A binder for this site on the DUF3227 domain-containing protein from unclassified Candidatus Bathyarchaeota faced a mixed chemical problem. Nonpolar side chains, which benefit from being shielded from water, lay beside acidic ones, which are costly to bury without a polar partner.

Target sequence: MSEKQTNQKKKLGDASLNEAKKKFNELLVESILEGLDFGEVVLRFLELKSQVKRDSIAEKPELFVEKLEDLLGVWMADIFEERILRILCGKLGIEYSVIDALTFSNAVKKSLKEYLKTCQNGT

Starting nanobody (VHH): QLQLVESGGGLVQAGGSMRLSCAASRNISDFRKGWHRQAPGKQRELVAKIRRLATYYADSVKGRFTISRDNTKNTVYLQMNSLKVEDTAVYYCAALSSSSLTLYWGQGTQVTVSS

In silico complex, binder last:
Amino acid sequence: MSEKQTNQKKKLGDASLNEAKKKFNELLVESILEGLDFGEVVLRFLELKSQVKRDSIAEKPELFVEKLEDLLGVWMADIFEERILRILCGKLGIEYSVIDALTFSNAVKKSLKEYLKTCQNGT
Amino acid sequence: QLQLVESGGGLVQAGGSMRLSCAASRNISDFRKGWHRQAPGKQRELVAKIRRLATYYADSVKGRFTISRDNTKNTVYLQMNSLKVEDTAVYYCAALSSSSLTLYWGQGTQVTVSS
């Protein structure tokens, strides 16, 4: 196995991992839009008023939670957080029980780790 | 309808402990549950909440307060340790039905921490 072929596989593997992370964030955004009542309106408001960036929510889930709670109050935000996580698990093929005892932010981080494992194993 | 009744409040010395209970009039095992408090002249603030096993605590009470529940008794608890004078407030139990999206409140129980 030549060194150039090994480096090319490593470089392609890194690009595939970055694409997997981007796809995860897209699935999370889809889950947010489906789990919130008026999800597009809410998410757009958070983008405009609260510096939440749609393309990087998975990198800063704590900011998303903080701003959602500011907008909706802690009790309604908690309802929608569970709805979002259940939808996300369905899209990822992950059992909700893997994350059901975690805060939203930690659940997103663990879901990402689980998703990346399936992408590596499914190559 | 759901009624929530707090108990266990009263006067306690700083450094002491107190356990608040919140009895629900029916099963609340699938409700989100929590405690708020309001000191005179202050805004009501979230103290602790619990959803399944996920808990949240306000920074001012972390490590001192513990929320728990007993679903067989329809009861939510707040264990308060290492109490400070600034913990003096009316404490309110809250429960949210996920099916009706209705938030229920208790009448509150006074906690007074003396120096």
């Amino acid at each position: 196995m030549s060194e150039k072929q090994t480096n090319q596989k490593k470089k392609l593997g890194d690009a595939s991992l970055n694409e997997a992370k981007k796809k995860f964030n897209e699935l999370l955004v889809e889950s947010i839009l489906e789990g919130l009542d008026f999800g597009e309106v809410v998410l757009r408001f958070l983008e405009l008023k609260s510096q939440v960036k749609r393309d990087s929510i998975a990198e800063k889930p704590e900011l998303f939670v903080e701003k959602l709670e500011d907008l909706l109050g802690v009790w309604m935000a908690d309802i929608f957080e569970e709805r979002i996580l259940r939808i996300l698990c369905g899209k990822l093929g992950i059992e909700y029980s893997v994350i059901d005892a975690l805060t939203f932010s930690n659940a997103v981080k663990k879901s990402l780790k689980e998703y990346l494992k399936t992408c590596q194993n499914g190559t | 309808q759901l009624q929530l009744v707090e108990s266990g409040g009263g006067l306690v010395q700083a450094g002491g402990s107190m356990r608040l209970s919140c009895a629900a009039s029916r099963n609340i095992s699938d409700f989100r549950k929590g405690w708020h408090r309001q000191a005179p002249g202050k805004q009501r603030e979230l103290v602790a909440k619990i959803r399944r096993l996920a808990t949240y605590y306000a920074d001012s009470v972390k490590g001192r307060f513990t929320i728990s529940r007993d679903n067989t008794k329809n009861t939510v608890y707040l264990q308060m340790n290492s109490l400070k004078v600034e913990d003096t407030a009316v404490y309110y139990c809250a429960a949210l039905s996920s099916s009706s999206l209705t938030l229920y409140w208790g009448q509150g129980t006074q906690v007074t921490v003396s120096s």

All structures were predicted, and each outcome reflects a computed assessment of the interface, with nothing measured. Residues are numbered sequentially along each chain, without an antibody numbering scheme.

Initially, the binder's framework and its three binding loops, CDR1 to CDR3, gathered around target W75, while its R32, K49, R51 and R52 paired with target carboxylates. Each design was made from the best one so far, called the template.

## Design 1: positions 32 and 53

Substituting R to H at position 32 and L to Y at position 53 was predicted to destabilize the complex. In CDR1, R32 had lain against target W75 and I79 and formed salt bridges with D78 and E82; in CDR2, L53 had touched target A101. The variant could not be placed reliably. A shorter, mostly neutral histidine probably could not maintain those bridges, although the tyrosine may also have contributed.

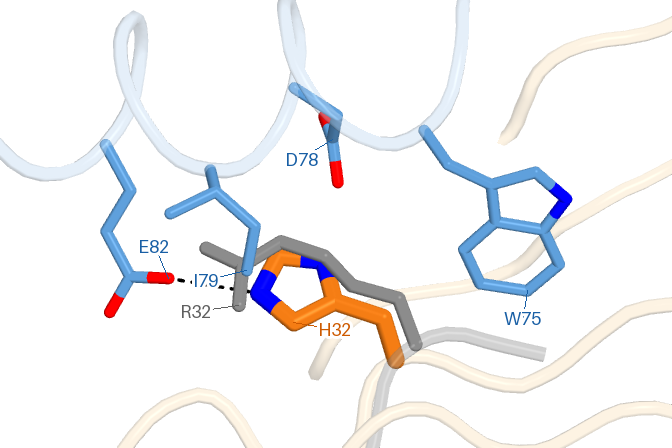
R to H at position 32, with the old side chain gray, the new one orange, and target W75, D78, I79 and E82 blue. These views use one predicted model apiece and draw its polar contacts as dashes; the discussion ignores those that don't recur across predictions.

## Design 2: positions 51 and 52

R to E at position 51 with R to Y at position 52 was also predicted to be destabilizing. Of these CDR2 arginines, R51 had paired with target D78 and hydrogen-bonded to Y96, while R52 had paired with target D100. No dependable binding geometry emerged. Repulsion between the new glutamate and target D78 and E82 was a plausible cause.

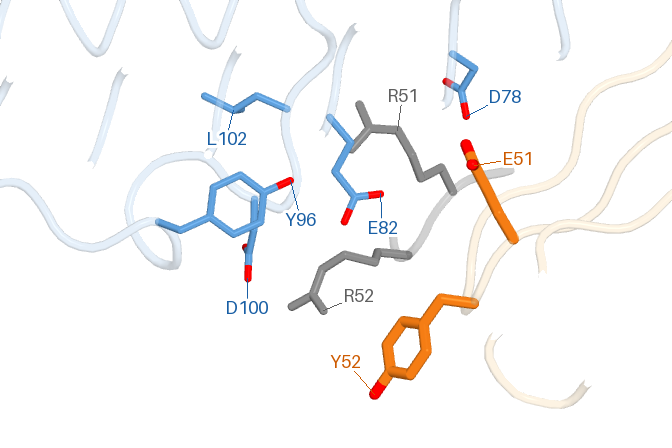
R to E at position 51 and R to Y at position 52, near target D78, E82, Y96 and D100.

## Design 3: position 34

G to Y at position 34 lowered the predicted stability of the complex. This CDR1 glycine had only grazed target W75. The variant's placement was uncertain, but there may have been too little room for a ring beside the tryptophan.

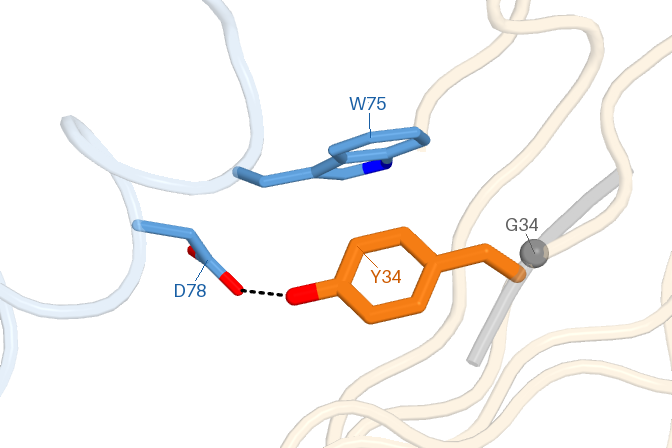
G to Y at position 34, beside target W75 and D78.

## Design 4: position 52

On its own, R to Y at position 52 left predicted stability essentially unchanged, and the template was retained. The salt bridge to target D100 gave way to tyrosine packing against the same residue. That bridge thus appeared dispensable, pointing to position 51 as the likelier problem in design 2.

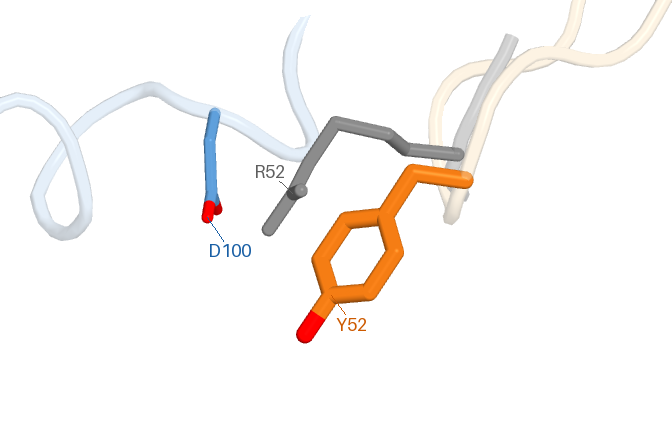
R to Y at position 52, beside target D100.

## Design 5: positions 51 and 53

R to N at position 51 and L to I at position 53 made little predicted difference and were not kept. The asparagine lost the arginine's links to target D78, E82 and Y96, apart from a faint contact with D78, and binder K49 lost its bridge to target E69. The isoleucine reached target D100 as well as A101, perhaps compensating.

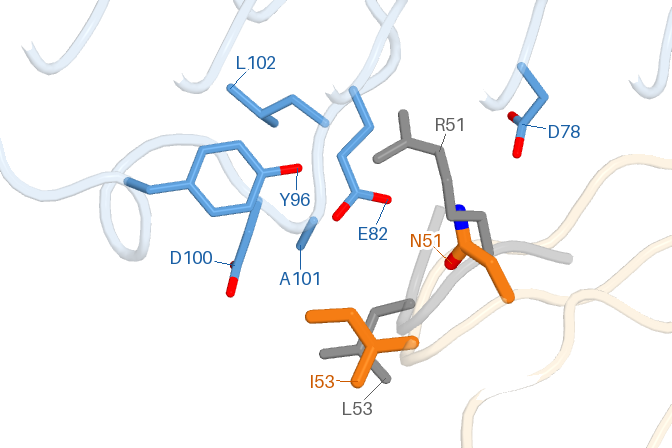
R to N at position 51 and L to I at position 53, near target D78, E82, Y96, D100 and A101.

## Design 6: position 96

L to F at position 96 was predicted to stabilize the complex, giving a new template. The CDR3 leucine had rested on target W75 and I79; phenylalanine extended to M76 as well. Nearby, binder S98 gained contact with target I79 as binder L101 lost it, and framework H36 stopped packing against target W75. The broader ring probably covered this nonpolar patch more fully.

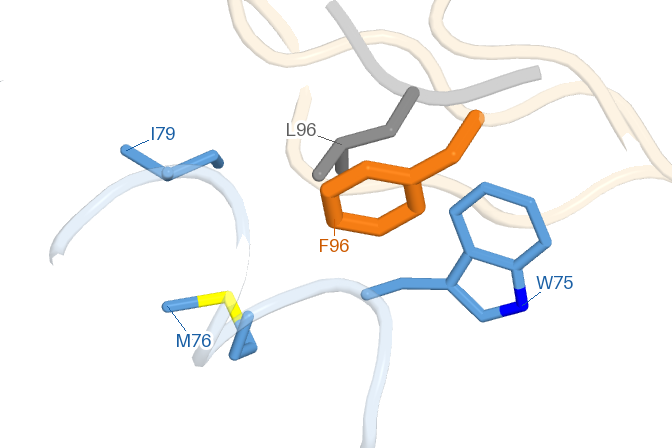
L to F at position 96, beside target W75, M76 and I79.

## Design 7: positions 51 and 52

Predicted stability fell with R to T at position 51 and R to N at position 52. The arginines had formed salt bridges with target D78, E82 and D100, though R52 also lay near the positive target R86. Threonine scarcely reached D78, and asparagine found no lasting partner. Removing both charges may have cost more than removing either, as designs 4 and 5 had done.

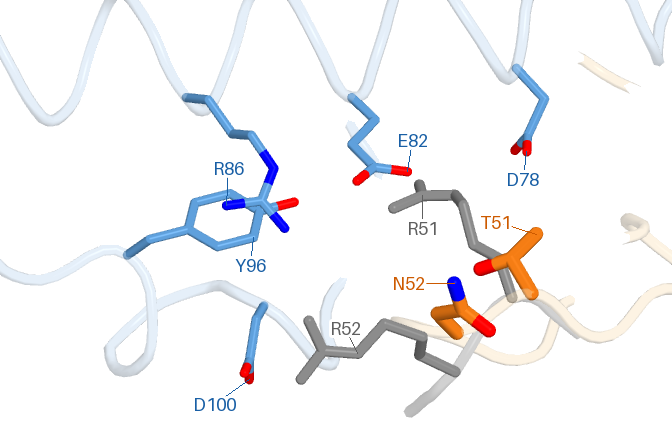
R to T at position 51 and R to N at position 52, near target D78, E82, R86 and D100.

## Design 8: positions 94 and 101

A to Y at position 94 and L to Y at position 101 were predicted to destabilize the complex severely. In CDR3, A94 had brushed target W75 and L101 had leaned on target M76. Crowding by the larger rings was plausible, but without a trustworthy model of the complex, neither substitution could be singled out.

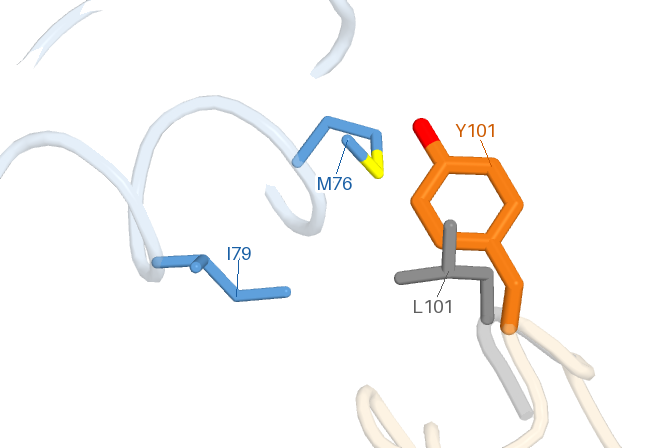
L to Y at position 101, overlaid on the template's pose beside target M76 and I79.

## Design 9: positions 34 and 56

A large predicted destabilization followed G to E at position 34 and Y to P at position 56. The glycine had bordered target W75, and the CDR2 tyrosine had contacted target T103. The new contacts could not be established. Glutamate might have forced a charge against the tryptophan, while proline might have distorted the binder's backbone.

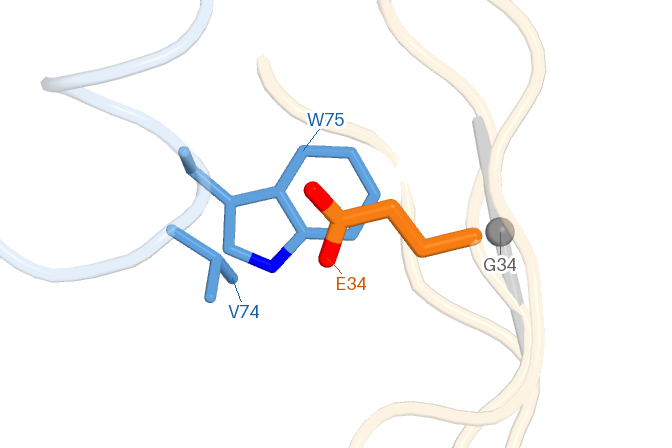
G to E at position 34, overlaid on the template's pose beside target V74 and W75.

## Design 10: position 54

A to V at position 54 was predicted to stabilize the complex and was carried forward. Where the CDR2 alanine had met only target A101, valine also reached L102 and T103, suggesting that its branched side chain fitted this target loop more closely. Binder R51 lost its hydrogen bond to target Y96, and binder R52 no longer sat near target R86.

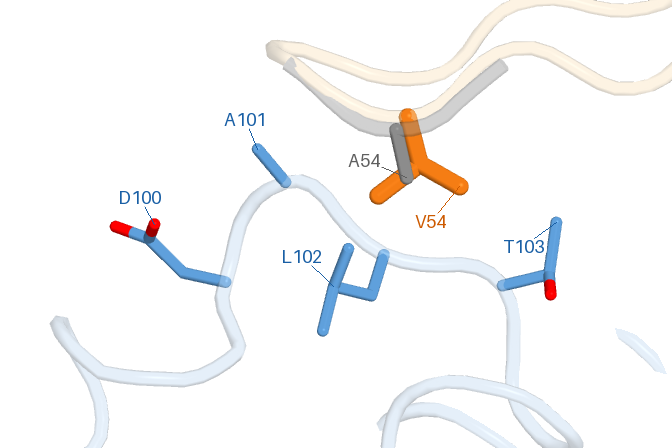
A to V at position 54, beside target D100, A101, L102 and T103.

## Design 11: positions 34 and 54

G to P at position 34 with V to K at position 54 sharply reduced predicted stability. The substitutions replaced the glycine bordering target W75 and the valine lying along target A101 to T103, leaving no credible arrangement of the partners. Backbone strain from proline, a poorly fitting lysine, or both could have been responsible.

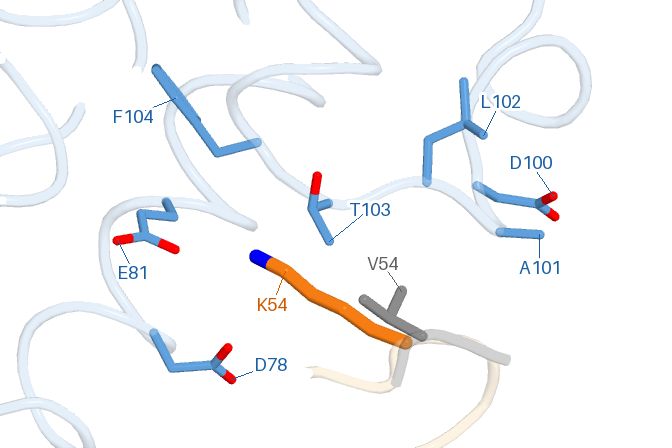
V to K at position 54, overlaid on the template's pose near target D78, E81 and D100 to F104.

## Design 12: position 100

S to T at position 100 was predicted to be neutral and was not adopted. Neither side chain at this CDR3 position made persistent contact with the target, so the extra methyl group presumably had nothing to engage.

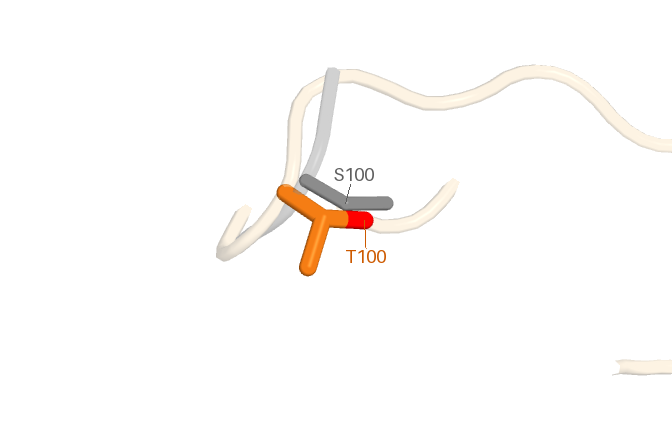
S to T at position 100, with no target residue close enough to draw.

## Design 13: position 98

S to A at position 98 hardly altered predicted stability, so the template stood. Alanine touched target I79 as the CDR3 serine had, suggesting that the hydroxyl was unnecessary. Framework H36 exchanged its hydrogen bond to target W75 for a packing contact.

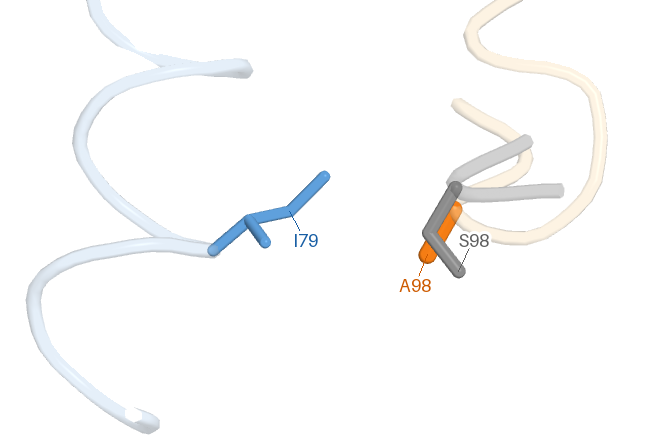
S to A at position 98, beside target I79.

## Design 14: positions 32 and 54

R to S at position 32 and V to A at position 54 were predicted to destabilize the complex greatly. No reliable structure resulted, but serine was probably too short to replace the arginine's packing and ion pairing with target W75, D78, I79 and E82. Alanine also undid the valine's wider coverage of the target loop. Since earlier templates had tolerated that alanine, suspicion fell mainly on position 32.

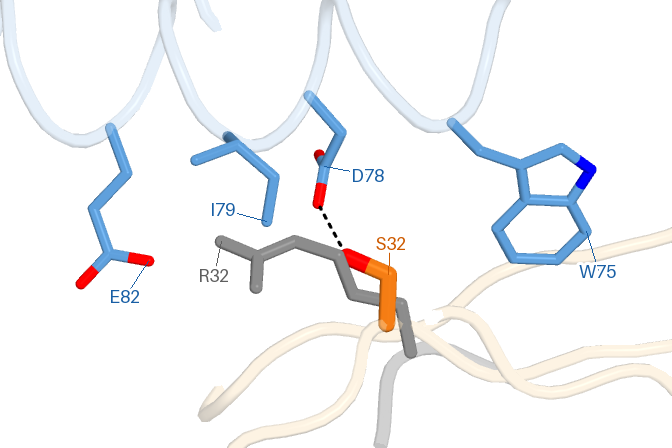
R to S at position 32, beside target W75, D78, I79 and E82.

## Design 15: positions 53 and 55

L to R at position 53 and T to K at position 55 were predicted to stabilize the complex, and both entered the template. In CDR2, arginine preserved the leucine's contact with target A101 and added a salt bridge to D100. Lysine, like threonine, merely skimmed target T103. The new bridge was the likelier explanation, though it was not tested separately.

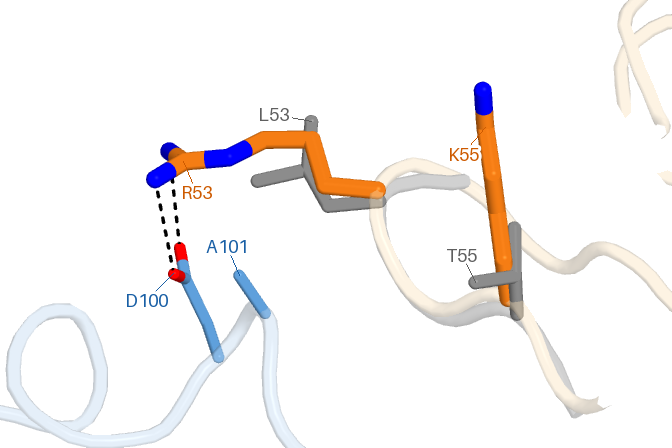
L to R at position 53 and T to K at position 55, near target D100 and A101.

## Design 16: positions 56 and 98

Predicted stability rose with Y to D at position 56 and S to A at position 98, and both were kept. The tyrosine no longer had a consistent partner in this template; aspartate contacted target T103 but approached the like-charged E69. Position 98 still touched target I79. The earlier neutral result for alanine pointed toward the aspartate, although its mixed contacts did not clearly explain the gain.

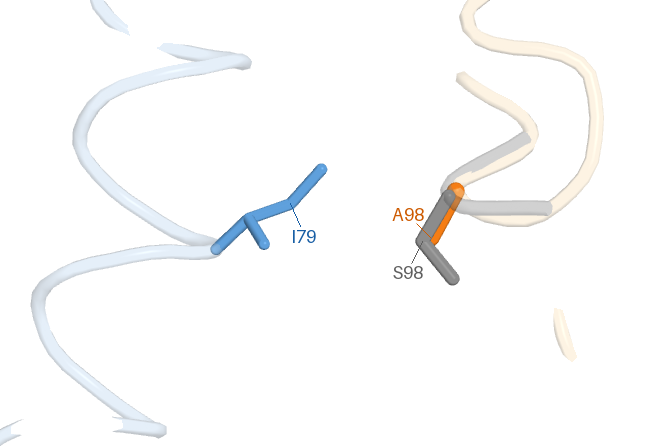
S to A at position 98, next to target I79.

## The final design and the site's preferences

Design 16 was the best overall, with a confidently modelled interface and far greater predicted stability than the start. It had acquired R53, V54, K55, D56, F96 and A98.

Final sequence: QLQLVESGGGLVQAGGSMRLSCAASRNISDFRKGWHRQAPGKQRELVAKIRRRVKDYADSVKGRFTISRDNTKNTVYLQMNSLKVEDTAVYYCAAFSASSLTLYWGQGTQVTVSS

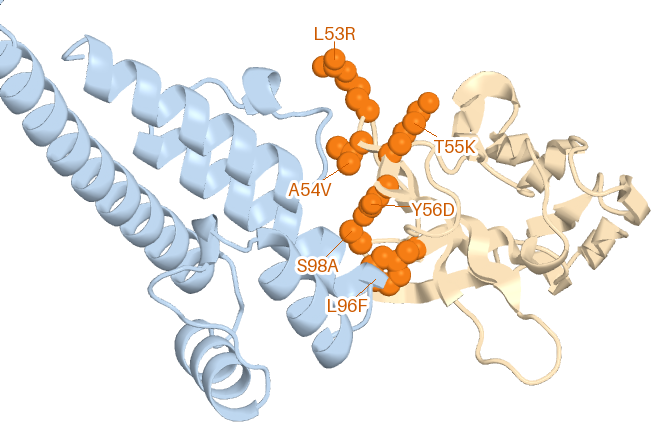
The final complex, with the target pale blue, the binder pale orange, and side chains that differ from the start as orange spheres.

The predictions favored nonpolar cover over target V74, W75, M76 and I79. An aromatic ring at binder position 96 supplied it together with L46, L101 and L103, while binder H36 hydrogen-bonded to the tryptophan. Target D78 and E82 were matched by long, positive side chains at binder positions 32, 49 and 51. Along the target loop, the favored binder residues were a compact, branched V54 and, alongside K55, an R53 that could reach target D100.

Binder positions 52, 98 and 100 tolerated the single substitutions tried. The predictions disfavored replacing G34 and, on the less direct evidence of paired substitutions, shortening R32, making position 51 acidic, removing the charges at 51 and 52 together, or placing tyrosines at both 94 and 101.